# Mutating a nanobody against mouse Tldc2

The surface that the nanobody came to cover on mouse TLD domain-containing protein 2 (Tldc2) was made of helical segments and nearby loops, with a mix of charged, polar and hydrophobic side chains. All structures and outcomes here were computed, and none was tested experimentally.

Target sequence: MEDTLSGEEGEEEEEEEPAPAPAPQDPVEPQLTEASQVLGASEIKQLSLHLPPRVTGHPWSLVFCTSRDGFSLRRLYRQMEGHSGPVLLLLRDQDGQMFGAFSSSAIRLSKGFYGTGETFLFSFSPQLKVFKWTGHNSFFVKGDLDSLMMGSGSGQFGLWLDGDLYHGGSYPCATFNNEVLARREQFCIKELEAWVLS

Starting nanobody: EVQLLESGGGEVQPGGSLRLSCAASGFTFDDYAISWYRQAPGKQREWVSTIYSGGSTNYAESVKGRFTISRDNAKNTLYLQMSSLRAEDTAVYYCAADTYDESGTYEDYWGQGTLVTVKP

Predicted complex (target, then binder):
């Protein structure tokens, strides 16, 4: 098949054929609109297997990253305007650890916690661990001017990020019964990306 | 009203140096992080560096070791010392701050930019 140039009959010429248009992706493999600076292809594939069915097959669109948009939670909220979610937050800290969260809806300023039990936390160390909703409370996501929190209970947050997207924390919490997501409870962010999966 | 005004751009040879300034007004400068960004022709704007209210700094990998961000809180002025300049550093450079305006709204604010051209 080199079939576009030479007529269609006697030749076995491959058109460029598709090189098998390499075609059809594995049904579970996500399509990203651009390359991630946090996760590689293997990690993306592993994580995609845990996403809720309603996002399966939807491309991942990058709407915010700290290397492009700067280290600002306010800019993250602004770039989220006009999007309803769901959102995947991918982090790499200064120790090289990769972790993050899936949020059932867009990351926004809020007066209290919002979201649904589709929300989860995850880490790679280097094995992927996914921490799904326990059913013990509904403290999924809360967006303040100076901090973003995901998961709570007993005065601690599963994932906490400051307003400059430079410092963060991770503690076990009742919402997800998670482990500490980074190497230590407190971490410094090297890169954060927000992807919309709709 | 929050205002940011960049200056110090110009033409320079590869390997040369420039110092950019950003004069800030209309907010409590000392309390907020302030950053440099740049936009090359035909490209998306990219983050360059941030200095936080406590004085710690962070840099894009492409400029680490060559650029130094600093602030003078007494003069409400942000600086970017650029050295070992390369052709890829050619861009319009902007300063930006996320802060409260006089009405209490928390927004990002941008200057108009200053052009840096590194000529071969």
């Amino acid at each position: 098949m080199e079939d576009t140039l030479s007529g269609e009959e006697g030749e076995e010429e491959e058109e460029e054929e598709p090189a098998p248009a390499p075609a059809p992706q594995d049904p579970v493999e996500p399509q990203l609109t651009e390359a991630s600076q946090v996760l590689g292809a293997s990690e993306i594939k592993q994580l995609s297997l845990h996403l809720p069915p309603r996002v399966t097959g939807h491309p991942w669109s990058l709407v915010f990253c700290t290397s492009r948009d700067g280290f600002s939670l306010r800019r993250l909220y602004r770039q989220m305007e006009g999007h309803s979610g769901p959102v995947l937050l991918l982090l790499r800290d200064q120790d090289g650890q990769m972790f993050g969260a899936f949020s059932s809806s867009a990351i926004r300023l809020s007066k209290g916690f919002y979201g649904t039990g589709e929300t989860f936390l995850f880490s790679f160390s280097p094995q992927l661990k996914v921490f799904k909703w326990t059913g013990h409370n509904s403290f999924f996501v809360k967006g303040d001017l100076d901090s973003l929190m995901m998961g709570s209970g007993s005065g601690q947050f599963g994932l906490w990020l400051d307003g400059d997207l430079y410092h963060g924390g991770s503690y076990p919490c009742a919402t997800f019964n998670n482990e500490v997501l980074a190497r230590r409870e407190q971490f410094c962010i090297k890169e954060l990306e927000a992807w919309v999966l709709s | 009203e929050v205002q940011l005004l960049e200056s110090g751009g110009g033409e320079v040879q590869p390997g040369g140096s420039l110092r950019l300034s950003c004069a800030a007004s209309g907010f409590t400068f000392d309390d907020y992080a302030i950053s440099w960004y740049r936009q090359a022709p035909g490209k998306q704007r990219e983050w360059v560096s941030t200095i936080y209210s406590g004085g710690s700094t962070n840099y894009a990998e492409s400029v680490k070791g060559r650029f130094t961000i600093s602030r003078d809180n007494a003069k409400n002025t942000l600086y970017l010392q650029m050295s070992s300049l390369r052709a890829e550093d050619t861009a319009v450079y902007y300063c930006a701050a996320d802060t409260y305006d006089e009405s209490g709204t928390y927004e990002d604010y941008w200057g108009q930019g200053t052009l840096v051209t590194v000529k071969p």

Residues were numbered sequentially along each chain, not by an antibody scheme. The target site comprised T66–S72, R74, R75, Y77, R78, E81, L109, L145, D164 and Y166. Each candidate was made from the incumbent, the best design so far, and compared with it.

## Candidate 1: Y106F

Y106F removed a hydroxyl in the binder's CDR3. The tyrosine had no assignable contacts, because the starting design could not be placed reliably on the target. The candidate was no more likely to bind, by the model, and its placement was equally uncertain.

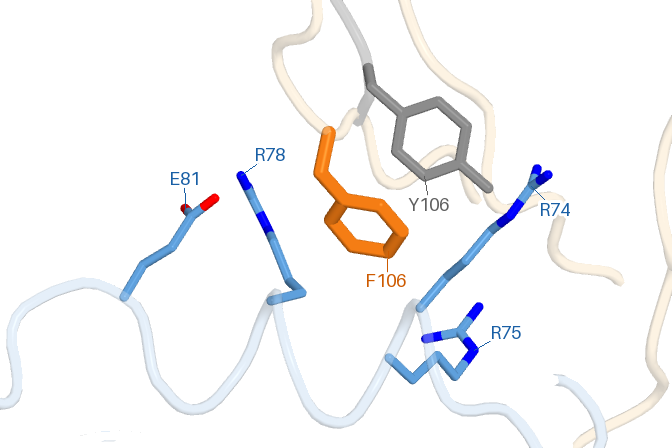
Y106F near target R74, R78 and E81, with the old side chain overlaid in gray, the new one in orange and target residues in blue. These views use one predicted model apiece and draw its polar contacts as dashes; some don't hold up in repeat predictions, and the text doesn't count them.

## Candidate 2: A33Y, Y52A, Y100V

These mutations added an aromatic ring to CDR1 and removed rings from CDR2 and CDR3, at positions without known partners. Predicted binding stayed just as poor, and no dependable interface emerged.

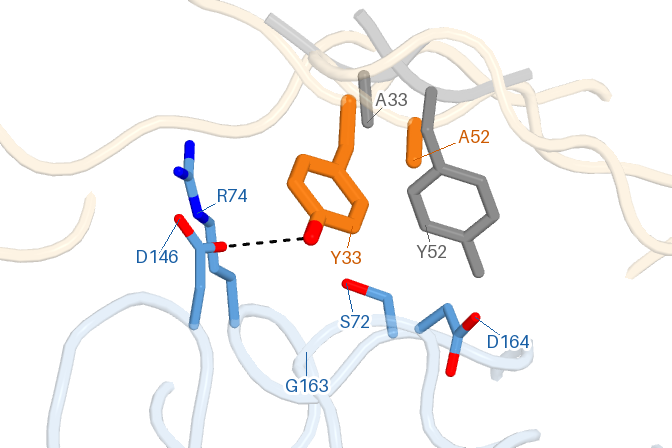
A33Y and Y52A near target S72, R74 and D164.

## Candidate 3: D98E, Y106F

Y106F was paired with a longer acid in CDR3, where D98 also lacked defined contacts. The model rated binding no likelier than before. The binding mode remained unresolved, and the starting design stayed the incumbent.

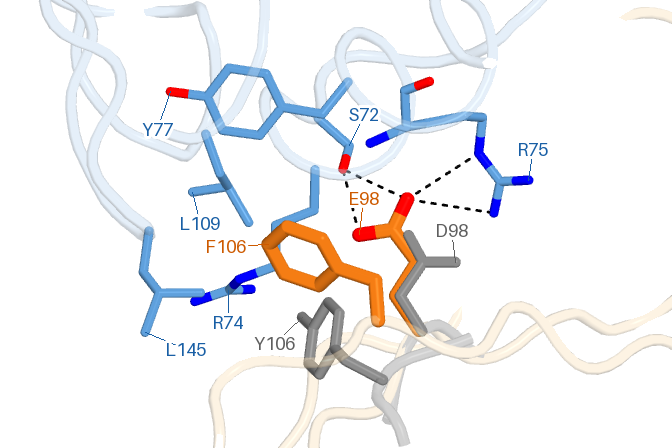
D98E and Y106F near target R74, R75, Y77 and L109.

## Candidate 4: A33E, T105E, Y106F

Here Y106F came with glutamates in CDR1 and CDR3, again replacing residues with no established partners. This candidate was far more likely to bind, by the model, and became the incumbent.

E33 hydrogen-bonded to target S72. F106 lay against target R74, Y77, R78, E81, L109 and L145, and its backbone hydrogen-bonded to R78, while E105 made no lasting contact. Since Y106F alone had not helped, the gain apparently required at least one glutamate, perhaps E33 acting as a polar anchor.

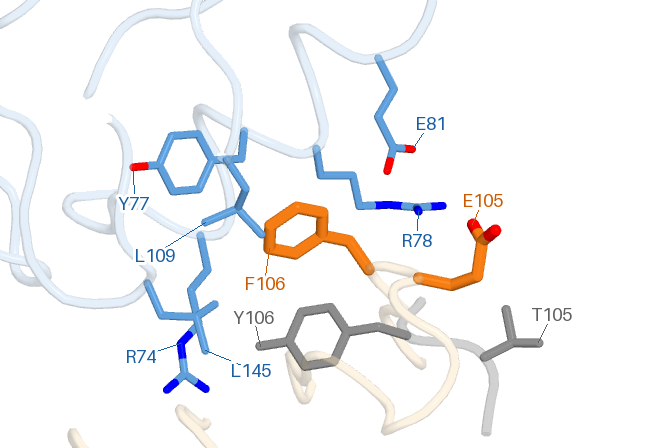
Y106F and T105E near target Y77, R78, E81 and L109.

## Candidate 5: N58W, Y100I, F106N, D108W

N58 in CDR2 had grazed target F71 and Y166, and Y100 had rested on L109 and L145. F106 had covered the patch around target Y77, and D108 had formed salt bridges with R75 and R78. Replacing all four gave a much weaker expected binder that could no longer be placed with confidence. Losing both the aromatic packing and the charge pairing was a plausible cause, though no mutation was isolated.

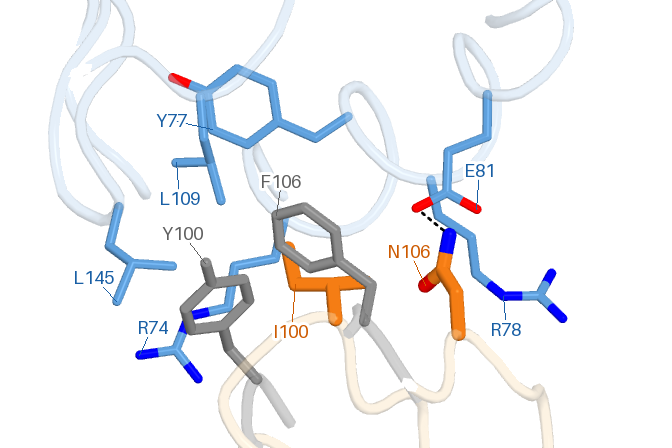
F106N and Y100I near target Y77, L109 and L145.

## Candidate 6: D30S, A97T, T99E, E102S, E107T

Of these binder residues, only E107 had reached the target, brushing R78. The candidate was expected to be a stronger binder, and all five mutations were carried forward. T107 still only brushed R78 and the others made no stable contact, although framework Q44 now leaned on target R68. The mutated residues' own contacts did not explain the gain.

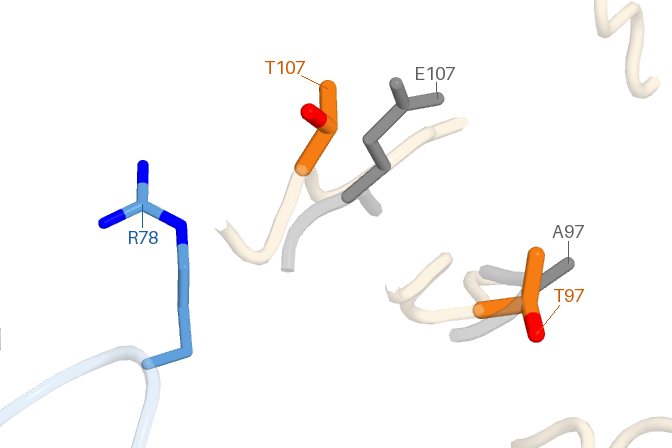
E107T and A97T, shown with target R78.

## Candidate 7: S35H

S35 in CDR1 had made no consistent target contact. With histidine there, the modelled likelihood of binding was essentially unchanged, and the incumbent stood. H35 packed against target R75 while binder D98 stopped doing so, suggesting that one contact had been traded for another.

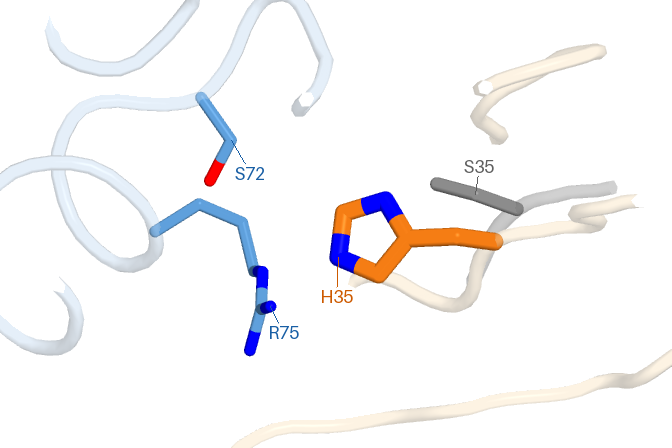
S35H near target S72 and R75.

## Candidate 8: F106W

F106W enlarged the ring on the target's Y77 patch, where the F106 backbone now hydrogen-bonded to E81. Expected binding was about the same, so the mutation was not kept. W106 touched the same residues without that hydrogen bond. Binder Y52 gained a hydrogen bond to the target D164 backbone and D108 packed against R78, while D98 lost its packing on R75. These shifts may have cancelled out.

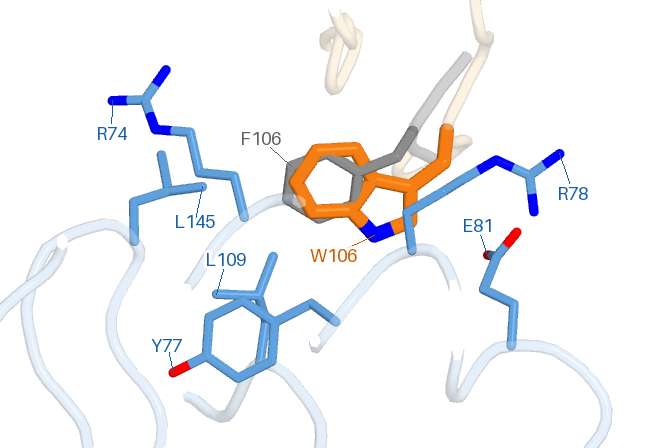
F106W among target R74, Y77, R78 and L145.

## Candidate 9: Y100V, F106Y

Y100 and F106 had both contacted target L109 and L145, with F106 also spanning the nearby helix. By the model, the double mutant was less likely to bind. Both positions lost L145, Y106 also lost R74, and binder D98 no longer packed against R75. Valine's shorter reach, a hydroxyl in a partly hydrophobic site, or both could have been responsible.

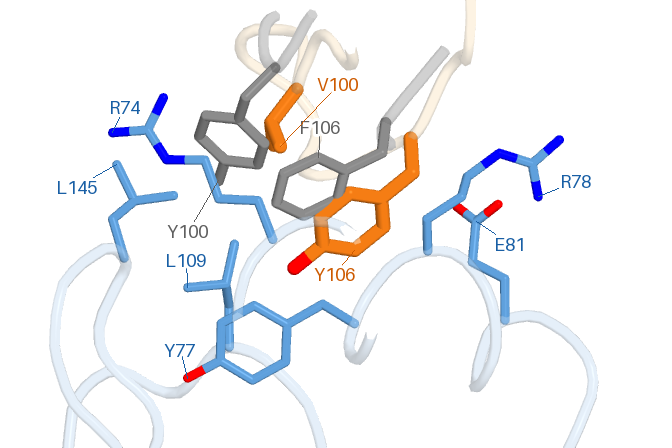
Y100V and F106Y near target R74, L109 and L145.

## Candidate 10: E105T, F106W

E105 had sat near the like-charged target E81, and F106 on the Y77 patch. Mutating both left predicted binding about level, and the incumbent remained. T105 made no firm contact, while W106 covered the patch. Binder E33 and D98 gained contacts with target R74, and Y52 with D164, but Y37 lost its packing on D69 and Y100 on L145. Removing the possible repulsion brought no evident benefit.

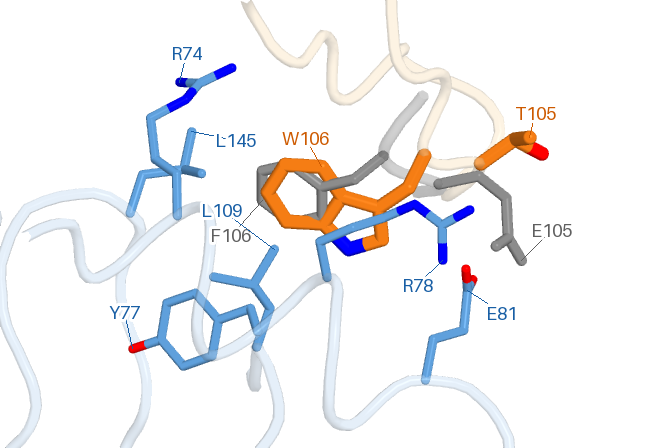
E105T and F106W near target Y77, R78 and E81.

## Candidate 11: T97V, F106W

The larger ring on the Y77 patch was combined with valine in place of T97, which had no steady target partner. The result was expected to be a slightly stronger binder and became the incumbent. W106 kept the phenylalanine's packing partners, while Y100 lost target L145. Because F106W alone had been neutral, V97 probably contributed. It made no stable target contact, so any effect was presumably indirect.

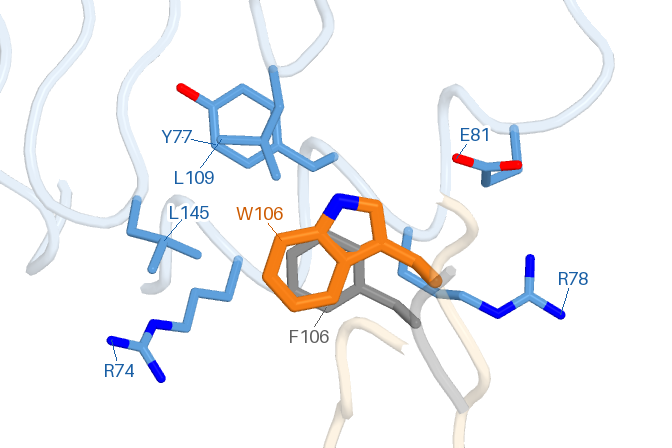
F106W among target Y77, R78, L109 and L145.

## Candidate 12: V97T, D98E, W106F

This candidate reverted the noncontacting V97 and the patch-covering W106, and lengthened D98, which had packed against target R75 and R78 and formed a salt bridge with R75. Binding became less likely, by the model. E98 retained those contacts and Y100 regained L145, but framework W47 lost its packing on target D69. As the reversions undid only a slight gain, the longer acid probably carried a cost of its own.

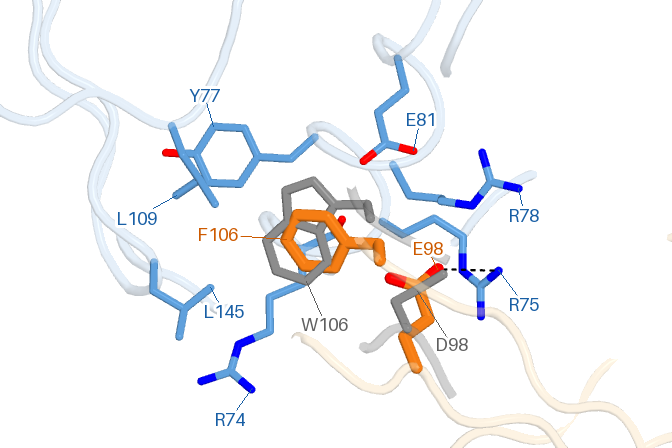
W106F and D98E near target R75, Y77 and R78.

## Candidate 13: Y32W, Y100Q, T107Y

Y32 had lightly touched target R74, and T107 R78, while Y100 had rested on L109. The triple mutant was expected to be a far weaker binder. W32 packed against R74, but Q100 only skimmed the target leucines and Y107 stayed marginal. W106 also lost its packing on R78, and D108 its salt bridge with R75. The mutations together appeared to have unsettled CDR3.

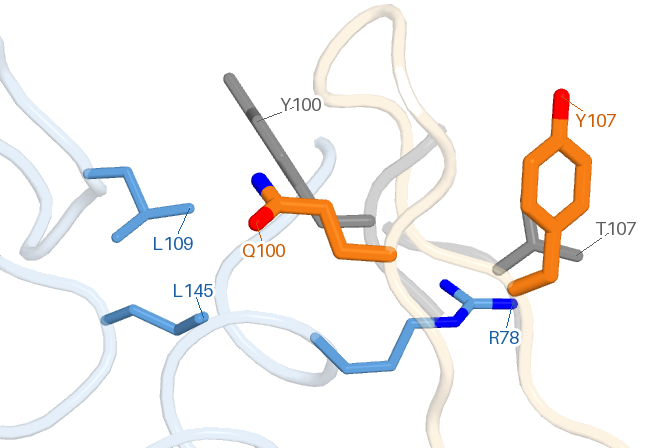
Y100Q and T107Y near target R78, L109 and L145.

## Candidate 14: S35H, E105K

S35 had lacked a stable partner, and E105 had just reached target E81. With histidine and lysine in their places, the candidate was about as likely to bind, by the model, and was not adopted. H35 grazed target S72 and R75. K105 made only glancing contact with E81, perhaps too little for the reversed charge to matter.

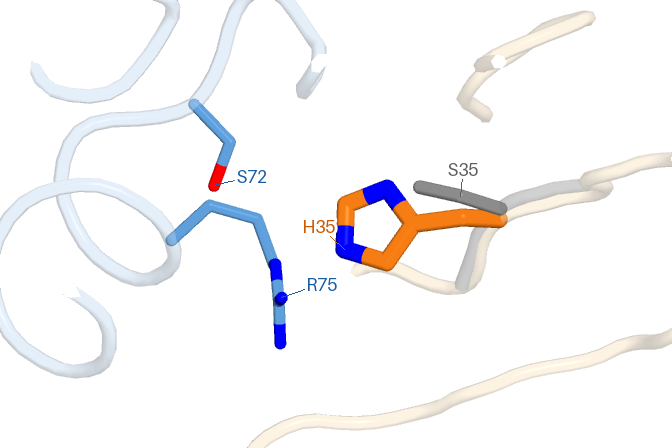
S35H beside target S72 and R75.

## What the predictions favored

Candidate 11 was the best design overall, with a confidently modelled interface and a far higher predicted likelihood of binding than the start. It carried D30S, A33E, A97V, T99E, E102S, T105E, Y106W and E107T.

Final nanobody: EVQLLESGGGEVQPGGSLRLSCAASGFTFSDYEISWYRQAPGKQREWVSTIYSGGSTNYAESVKGRFTISRDNAKNTLYLQMSSLRAEDTAVYYCAVDEYDSSGEWTDYWGQGTLVTVKP

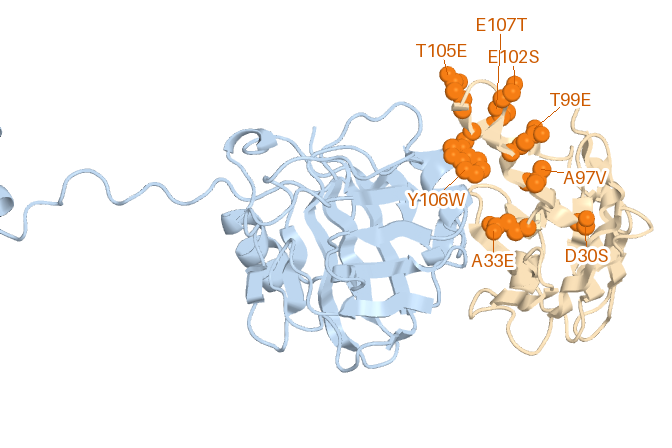
The final complex, with the target in pale blue, the binder in pale orange and side chains that differ from the start as orange spheres.

The predictions favored phenylalanine or tryptophan at binder position 106, covering target Y77, the leucines and the neighboring charged side chains, with Y100 resting on L109. They also favored aspartates at 98 and 108 against target R75 and R78. Binder E33 hydrogen-bonded to target S72 and Y52 to the F71 backbone, while framework Y37, Q44 and W47 engaged target R68–F71 and W110 lay against R75.

Changes to avoid, all inferred from combined mutations, were asparagine or tyrosine at 106, a nonaromatic residue at 100, a longer acid at 98 and loss of the acid at 108.